# Substitutions in a minibinder against a GFA family protein

The starting design was a 73-residue helical minibinder, modelled with helices 1 and 3 against a GFA family protein from Alphaproteobacteria. All structures and binding outcomes here are in silico predictions, not measurements.

Target: MLVALCHCLECQKRTGGPFGVAAFYPEAAVATAGAATTYRRTGDSGEDITFHFCPTCGSSVFWYPMIKPGMVAIAVGAFADPAFPAPAKQVYTGHRHAWVDLEIGSAPEPTPP

Starting design: GREEEEVRAWLDYLRARARFVLEDYEPPIVIEIYERRFELLARRARTVEEVKRLHREMLRIVRRVVREELRRQ

The two are predicted to dock like this:
């Protein structure tokens, strides 16, 4: 299980905060049940990402990340657990709010040409 | 030419990104499947638009293949 923090603008929009934090699990290890409200993001891919939200409170819950085949991403807030493991990795740091200064070790992410 | 250089740069970026995203926490077979399929794409793509389009199509295939492979275990 990996926990990652993403500074990209789409994660900021989805969460209403300065970044998103997700835990990644093999699809086979996760069972999903119950009703969900969905939002489909159209991107550059041949497959869009469908985000699943709690229909009662509107919180972001899970999605299937295109770049991580075979994985399901779960928004860390959905665990409602302040002892949940910290992110091991942060990405899209070029979109980081300047006041967000976290000691999370990660290699520099590749940048597009 | 210029487009050939741009295609090469995009392919290099996508290889690096896949290692950054997949290495260390996915089963090694996932990276193997991705890289094998990616090198087939790399032989075909002639434009940056083709790289992006073929990569998106490739990701759909890789997801399906990974899902099948992991079920056999």
């Amino acid at each position: 299980m990996l926990v990652a923090l993403c500074h990209c603008l789409e994660c900021q929009k989805r969460t209403g905060g300065p970044f998103g934090v997700a835990a990644f699990y093999p699809e086979a290890a996760v069972a999903t049940a119950g009703a969900a409200t969905t939002y489909r993001r159209t991107g550059d891919s041949g497959e869009d990402i469908t985000f699943h939200f709690c229909p009662t409170c509107g919180s972001s819950v899970f999605w299937y990340p295109m770049i991580k085949p075979g994985m399901v991403a779960i928004a860390v807030g959905a665990f409602a657990d302040p002892a949940f493991p910290a992110p091991a990795k942060q990405v899209y740091t070029g979109h980081r709010h300047a006041w967000v200064d976290l000691e999370i070790g990660s290699a520099p992410e590749p940048t597009p040409p | 030419g210029r487009e050939e250089e741009e295609v090469r740069a995009w392919l290099d970026y996508l290889r690096a990104r896949a290692r950054f995203v997949l290495e260390d926490y996915e089963p090694p077979i996932v990276i193997e499947i991705y890289e094998r399929r990616f090198e087939l794409l790399a032989r075909r793509a002639r434009t940056v638009e083709e790289v992006k389009r073929l990569h998106r199509e490739m990701l759909r295939i890789v997801r399906r293949v990974v899902r099948e492979e992991l079920r056999r275990q």

Helix 1 lay along the target's proline-rich tail, P110 to P113, and reached the target's I67–K68 loop. Helix 3 covered target M66, I67 and P69 and formed salt bridges with target E27. This design was the first lead.

## Y13S and L22F

Following Y13S and L22F, the target was predicted to be bound far worse than by the current lead. Binder Y13 had lain along the target's tail, while L22 only grazed the target's loop. Serine offers little surface to proline rings, a plausible cost, though the mutant had no reliable pose to inspect.

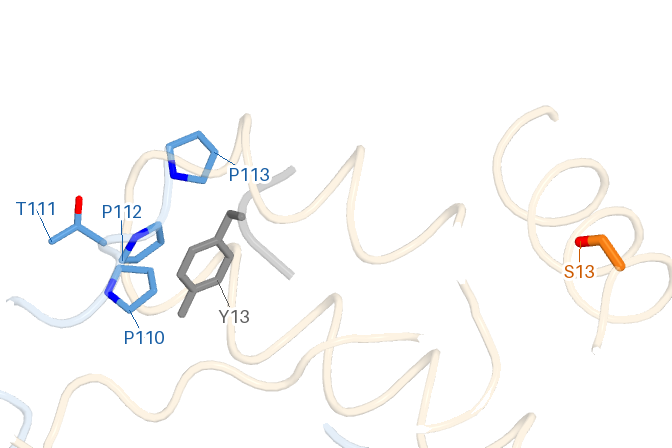
Y13S overlaid on the earlier pose by target P110–P113, with the old side chain gray, the new orange and target residues blue. Only one of the repeated predictions is pictured each time, with dashes for its possible hydrogen bonds; only those that persist from model to model count as bonds in the text.

## E26D and L59H

In the E26D/L59H mutant, the modelled interaction was weakened. Binder E26 had touched target M71, and L59 had sat against target M66 and I67. The mutant could not be placed confidently, but a polar histidine may suit that greasy patch poorly.

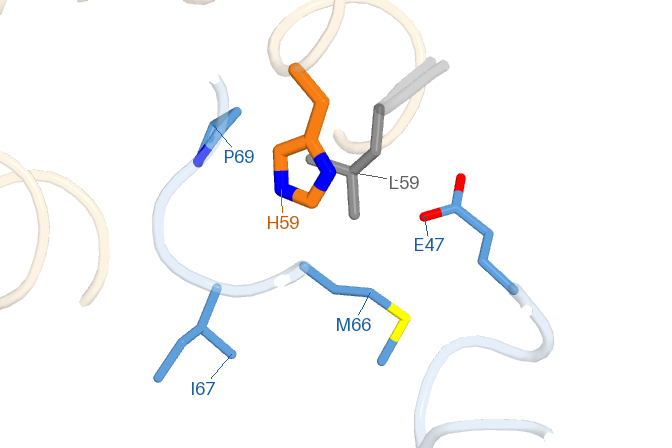
L59H with target E47, M66, I67 and P69.

## W10F and Y13L

With W10F and Y13L, predicted binding deteriorated versus the current lead. Both original rings had rested on the target's tail, W10 at P112 and P113. Aromatic faces stack well on proline, so shrinking one and removing the other may have loosened the grip. The resulting pose was uncertain.

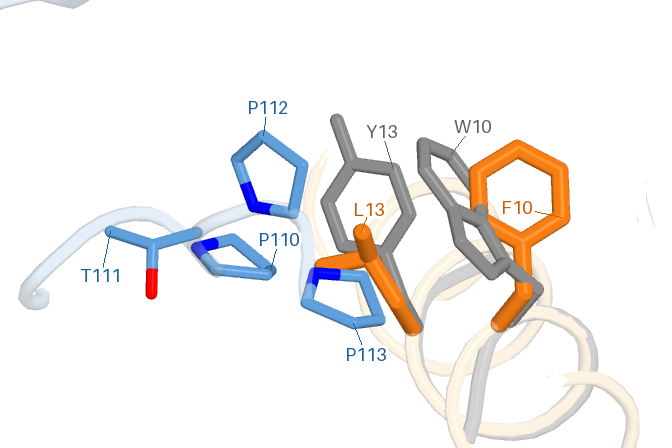
W10F and Y13L overlaid on the earlier pose by target P110–P113.

## Y13M and R67K

For Y13M with R67K, expected binding was far weaker than the current lead's. Lysine kept the charge that binder R67 had paired with target E27, whereas methionine gave up the ring against the tail. The latter seems the bigger change, but no dependable pose emerged.

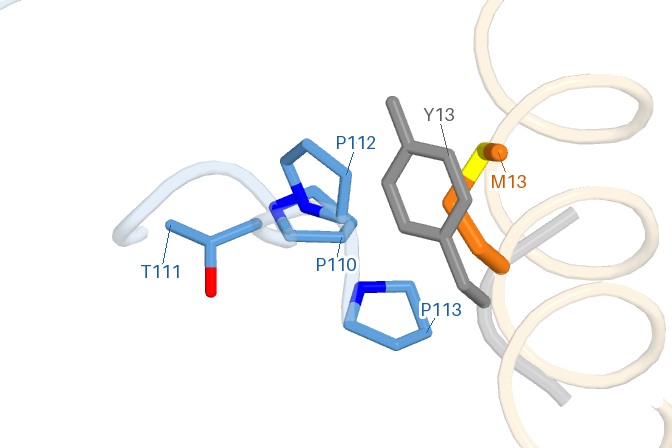
Y13M overlaid on the earlier pose by target P110–P113.

## F20M and L59F

Following F20M and L59F, the target was predicted to be held less well. Binder F20 had nestled among target K89, V91, A107, E109 and P110. Flexible methionine may fill that site poorly, or phenylalanine may crowd target M66 and I67; the placement was too doubtful to tell.

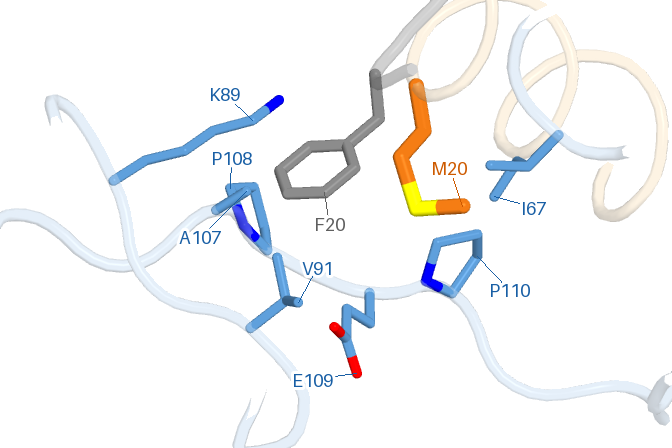
F20M with target K89, V91 and A107–P110.

## V21A and L40E

In the V21A/L40E mutant, the computed interaction was weakened, and no clear pose remained. Binder V21 had packed against target I67 and K68, with a backbone hydrogen bond to K68. L40, on helix 2, had no steady target contact, so a charge there might have disturbed the binder's own fold.

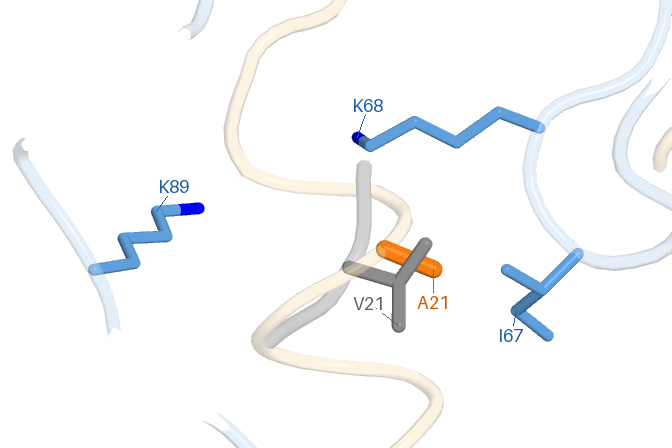
V21A with target I67, K68 and K89.

## Y13W and R63V

With Y13W and R63V, predicted binding fell below the current lead's. Binder R63 had formed a salt bridge with target E27 and leaned on target Y64 and P69. Valine cannot make that bridge, and tryptophan may fit the tail differently. Neither idea could be checked in the unreliable model.

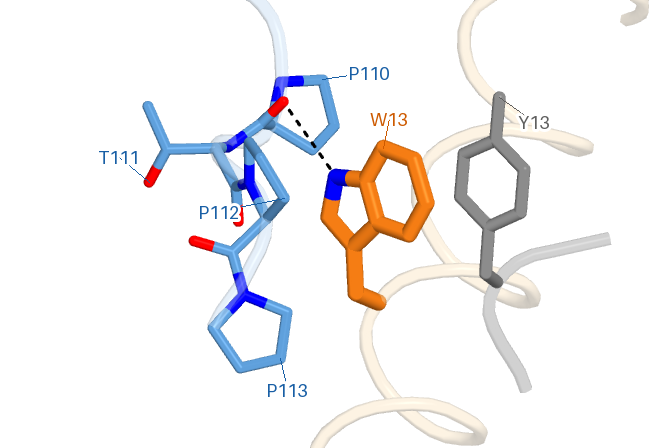
Y13W with target P110–P113.

## V21T and R63Q

For V21T with R63Q, weaker binding was expected, and the docking was ambiguous. Threonine put a hydroxyl where valine had met target I67 and K68, and glutamine removed a charge facing target E27. Both substitutions at binder position 63 thus gave up a salt bridge, though neither was tested alone.

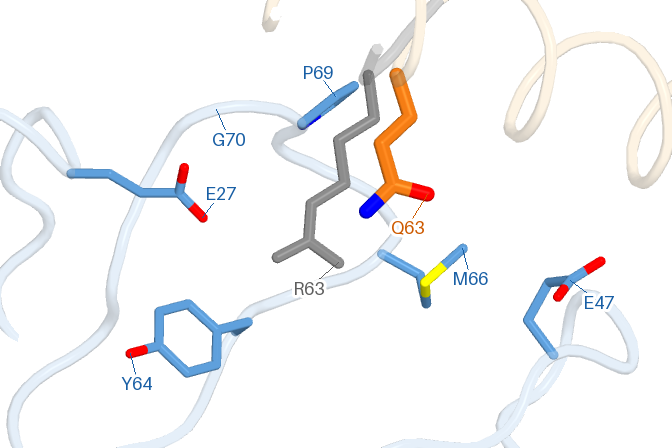
R63Q with target E27, Y64, M66 and P69.

## A9L and F20W

Following A9L and F20W, the target was predicted to be bound worse. Binder A9 had touched target P113, and F20 had occupied the site between target V91 and P110. Both side chains grew, so crowding is possible, but there was no trustworthy geometry to show it.

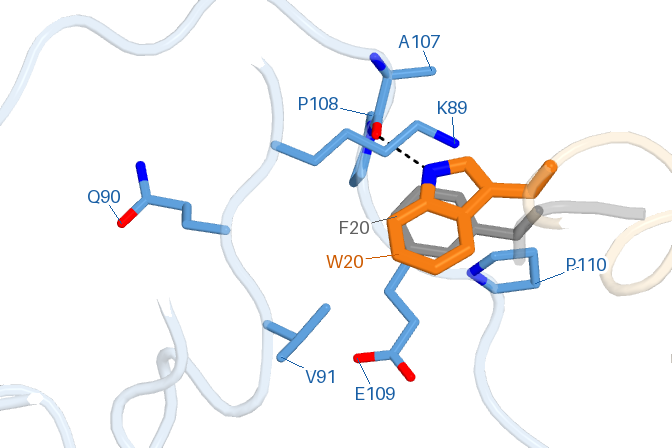
F20W with target K89–V91 and A107–P110.

## Y13W and V21Q

In the Y13W/V21Q mutant, the modelled interaction was greatly weakened, with no settled pose. The drop exceeded that of Y13W with R63V, suggesting that a long, polar glutamine was awkward where binder V21 had met target I67 and K68.

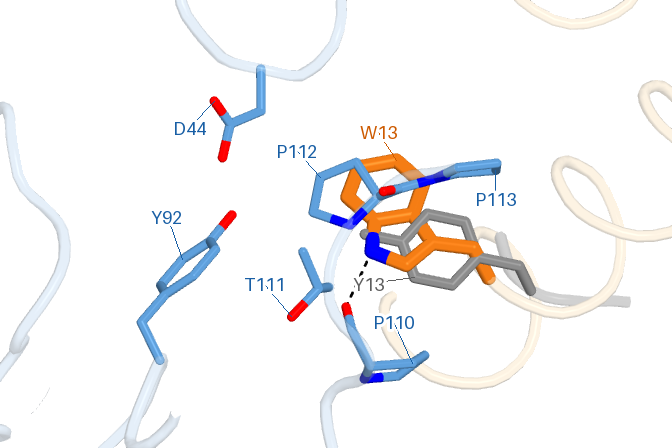
Y13W with target D44, Y92 and P110–P113.

## A16G and V62F

With A16G and V62F, predicted binding declined. Binder A16 and V62 had each touched a target proline, P110 and P69 respectively. Glycine removes a methyl group and tends to destabilize helices, while phenylalanine may have been too bulky. The mutant's position was left unresolved.

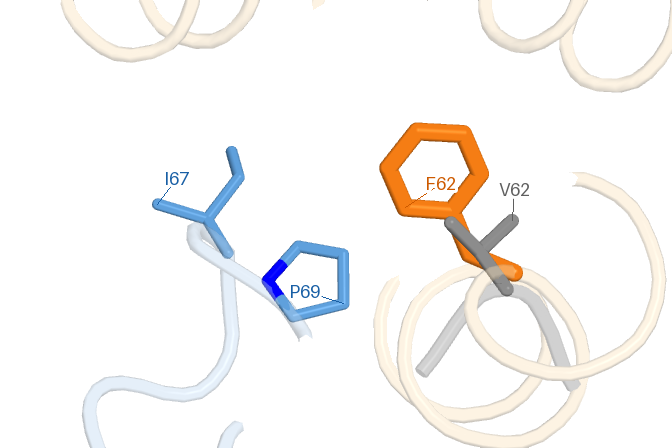
V62F with target I67 and P69.

## R56D and R67E

For R56D with R67E, expected binding was weaker than the current lead's. Binder R56 had lain against target G46, between acidic D44 and E47, and R67 had paired with target E27. Reversing both charges probably introduced repulsion, although no convincing complex was obtained.

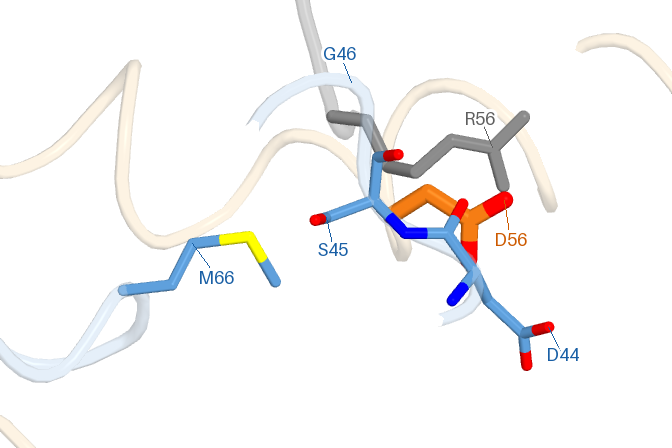
R56D overlaid on the earlier pose by target D44–G46 and M66.

## Y13F and R17Y

Following Y13F and R17Y, the target was predicted to be bound less tightly, in an uncertain orientation. Phenylalanine kept the ring that had faced the tail but lacked its hydroxyl. Binder R17 had only brushed target I67, Y92 and P110, so the old contacts explained little.

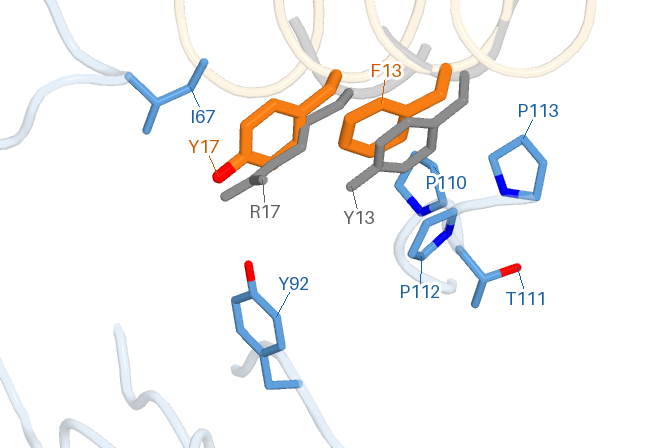
Y13F and R17Y overlaid on the earlier pose by target I67, Y92 and P110–P113.

## Y13M and R60S

In the Y13M/R60S mutant, the computed interaction was much weakened and the pose poorly defined. Binder R60 had made no lasting target contact. Methionine at position 13 had now accompanied large losses with different partners, pointing to the missing ring against the target's prolines.

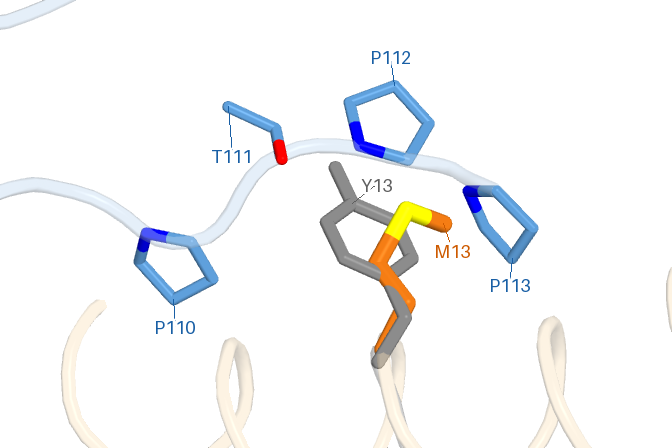
Y13M overlaid on the earlier pose by target P110–P113.

## F20Y and V51A

With F20Y and V51A, predicted binding improved over the current lead. Binder Y20 hydrogen-bonded to the backbone of target A107 and packed along A107 to P110, giving up phenylalanine's contacts with target K89 and V91. Position 51 had no steady target contact before or after, making the new hydroxyl the likelier, though unisolated, cause.

Elsewhere, binder Y13 gained a hydrogen bond to target S45, L14 packed against that serine, and R17 formed a salt bridge with target E47. Binder V21 lost its backbone bond to target K68. This mutant became the current lead.

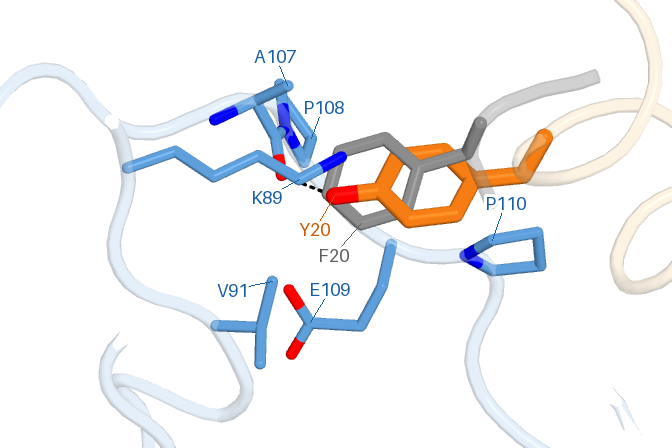
F20Y with target K89, V91 and A107–P110.

## V21A and L70F

For V21A with L70F, expected binding was far stronger than the current lead's. Binder L70 had scarcely reached target P26, whereas F70 covered P26, A28 and A29, a small nonpolar patch suited to a flat ring. Binder A21 still touched target I67 and regained the backbone bond to K68, perhaps by allowing a closer approach.

Binder D24 also gained a salt bridge with target K89, Y25 met target M71, and V66 met target G70, while K52 left target G46. V21A had fared worse alongside L40E, so its value may depend on context, and the credit here could not be divided. Both substitutions were carried forward.

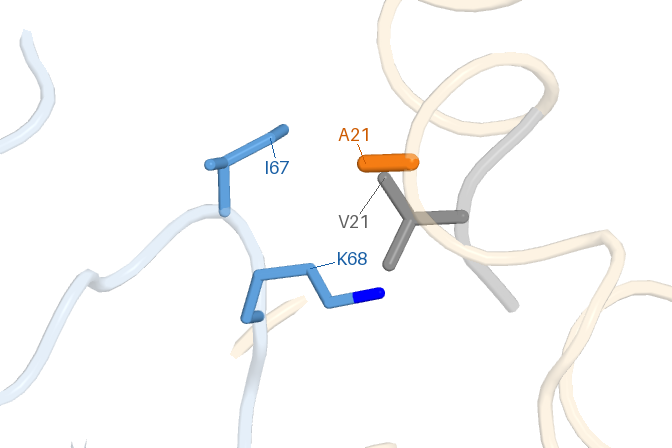
V21A with target I67 and K68.

## R56H and R60Y

Following R56H and R60Y, the target was predicted to be bound far worse than by the current lead. Binder H56 kept arginine's contact with target M66 and hydrogen-bonded to the backbone of target S45, but no longer touched G46. Y60 lost arginine's glancing contact with target M66.

Binder K52 also lost its hydrogen bond to the backbone of target D44, and H55 came away from target E47. Removing positive charge near this acidic stretch may have outweighed the new bond. Neither substitution was kept.

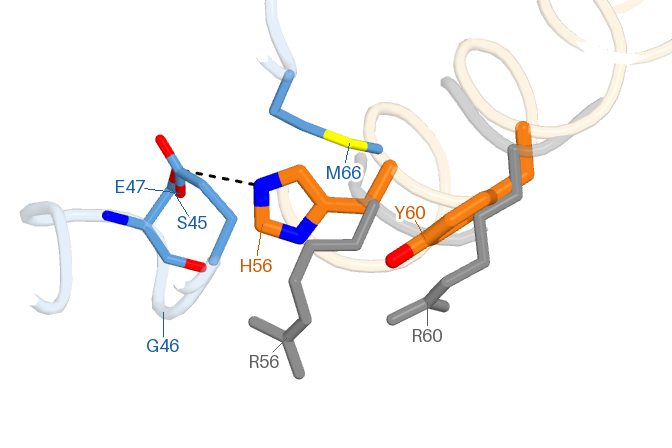
R56H and R60Y with target S45–E47 and M66.

## What the target wants from a binder

The best design carried F20Y, V21A, V51A and L70F. It had a confidently modelled interface and was predicted to bind far better than the start.

Final design: GREEEEVRAWLDYLRARARYALEDYEPPIVIEIYERRFELLARRARTVEEAKRLHREMLRIVRRVVREEFRRQ

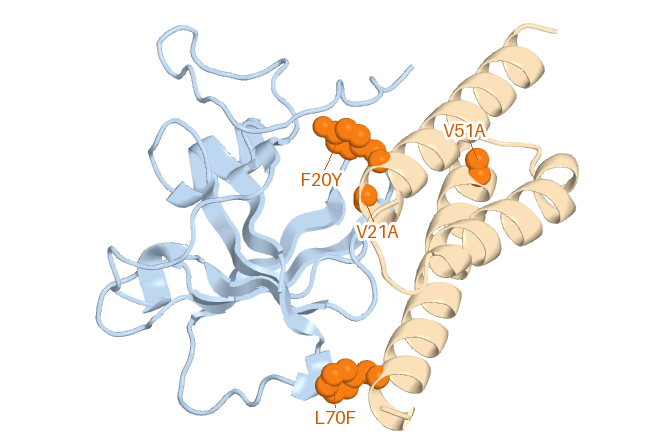
The whole final complex, target pale blue and binder pale orange, with side chains that differ from the start as orange spheres.

Substitutions always came in pairs, so individual preferences remain inferences. The predictions favor aromatic rings against the target's prolines: binder W10 and Y13 on the tail, Y20 by P108 and P110 with a hydroxyl for backbone bonding, and F70 over P26, A28 and A29. Against the target's M66–P69 loop, they favor compact nonpolar side chains at binder positions 21, 59 and 62.

They also favor complementary charges around these patches: binder R17 for target E47, R63 and R67 for target E27, R56 beside target D44–E47, and D24 for target K89. The changes to avoid appear to be replacing binder Y13, especially with serine or methionine, putting polar groups at 21 or 59, adding bulk at 59 or 62, and stripping positive charge from helix 3.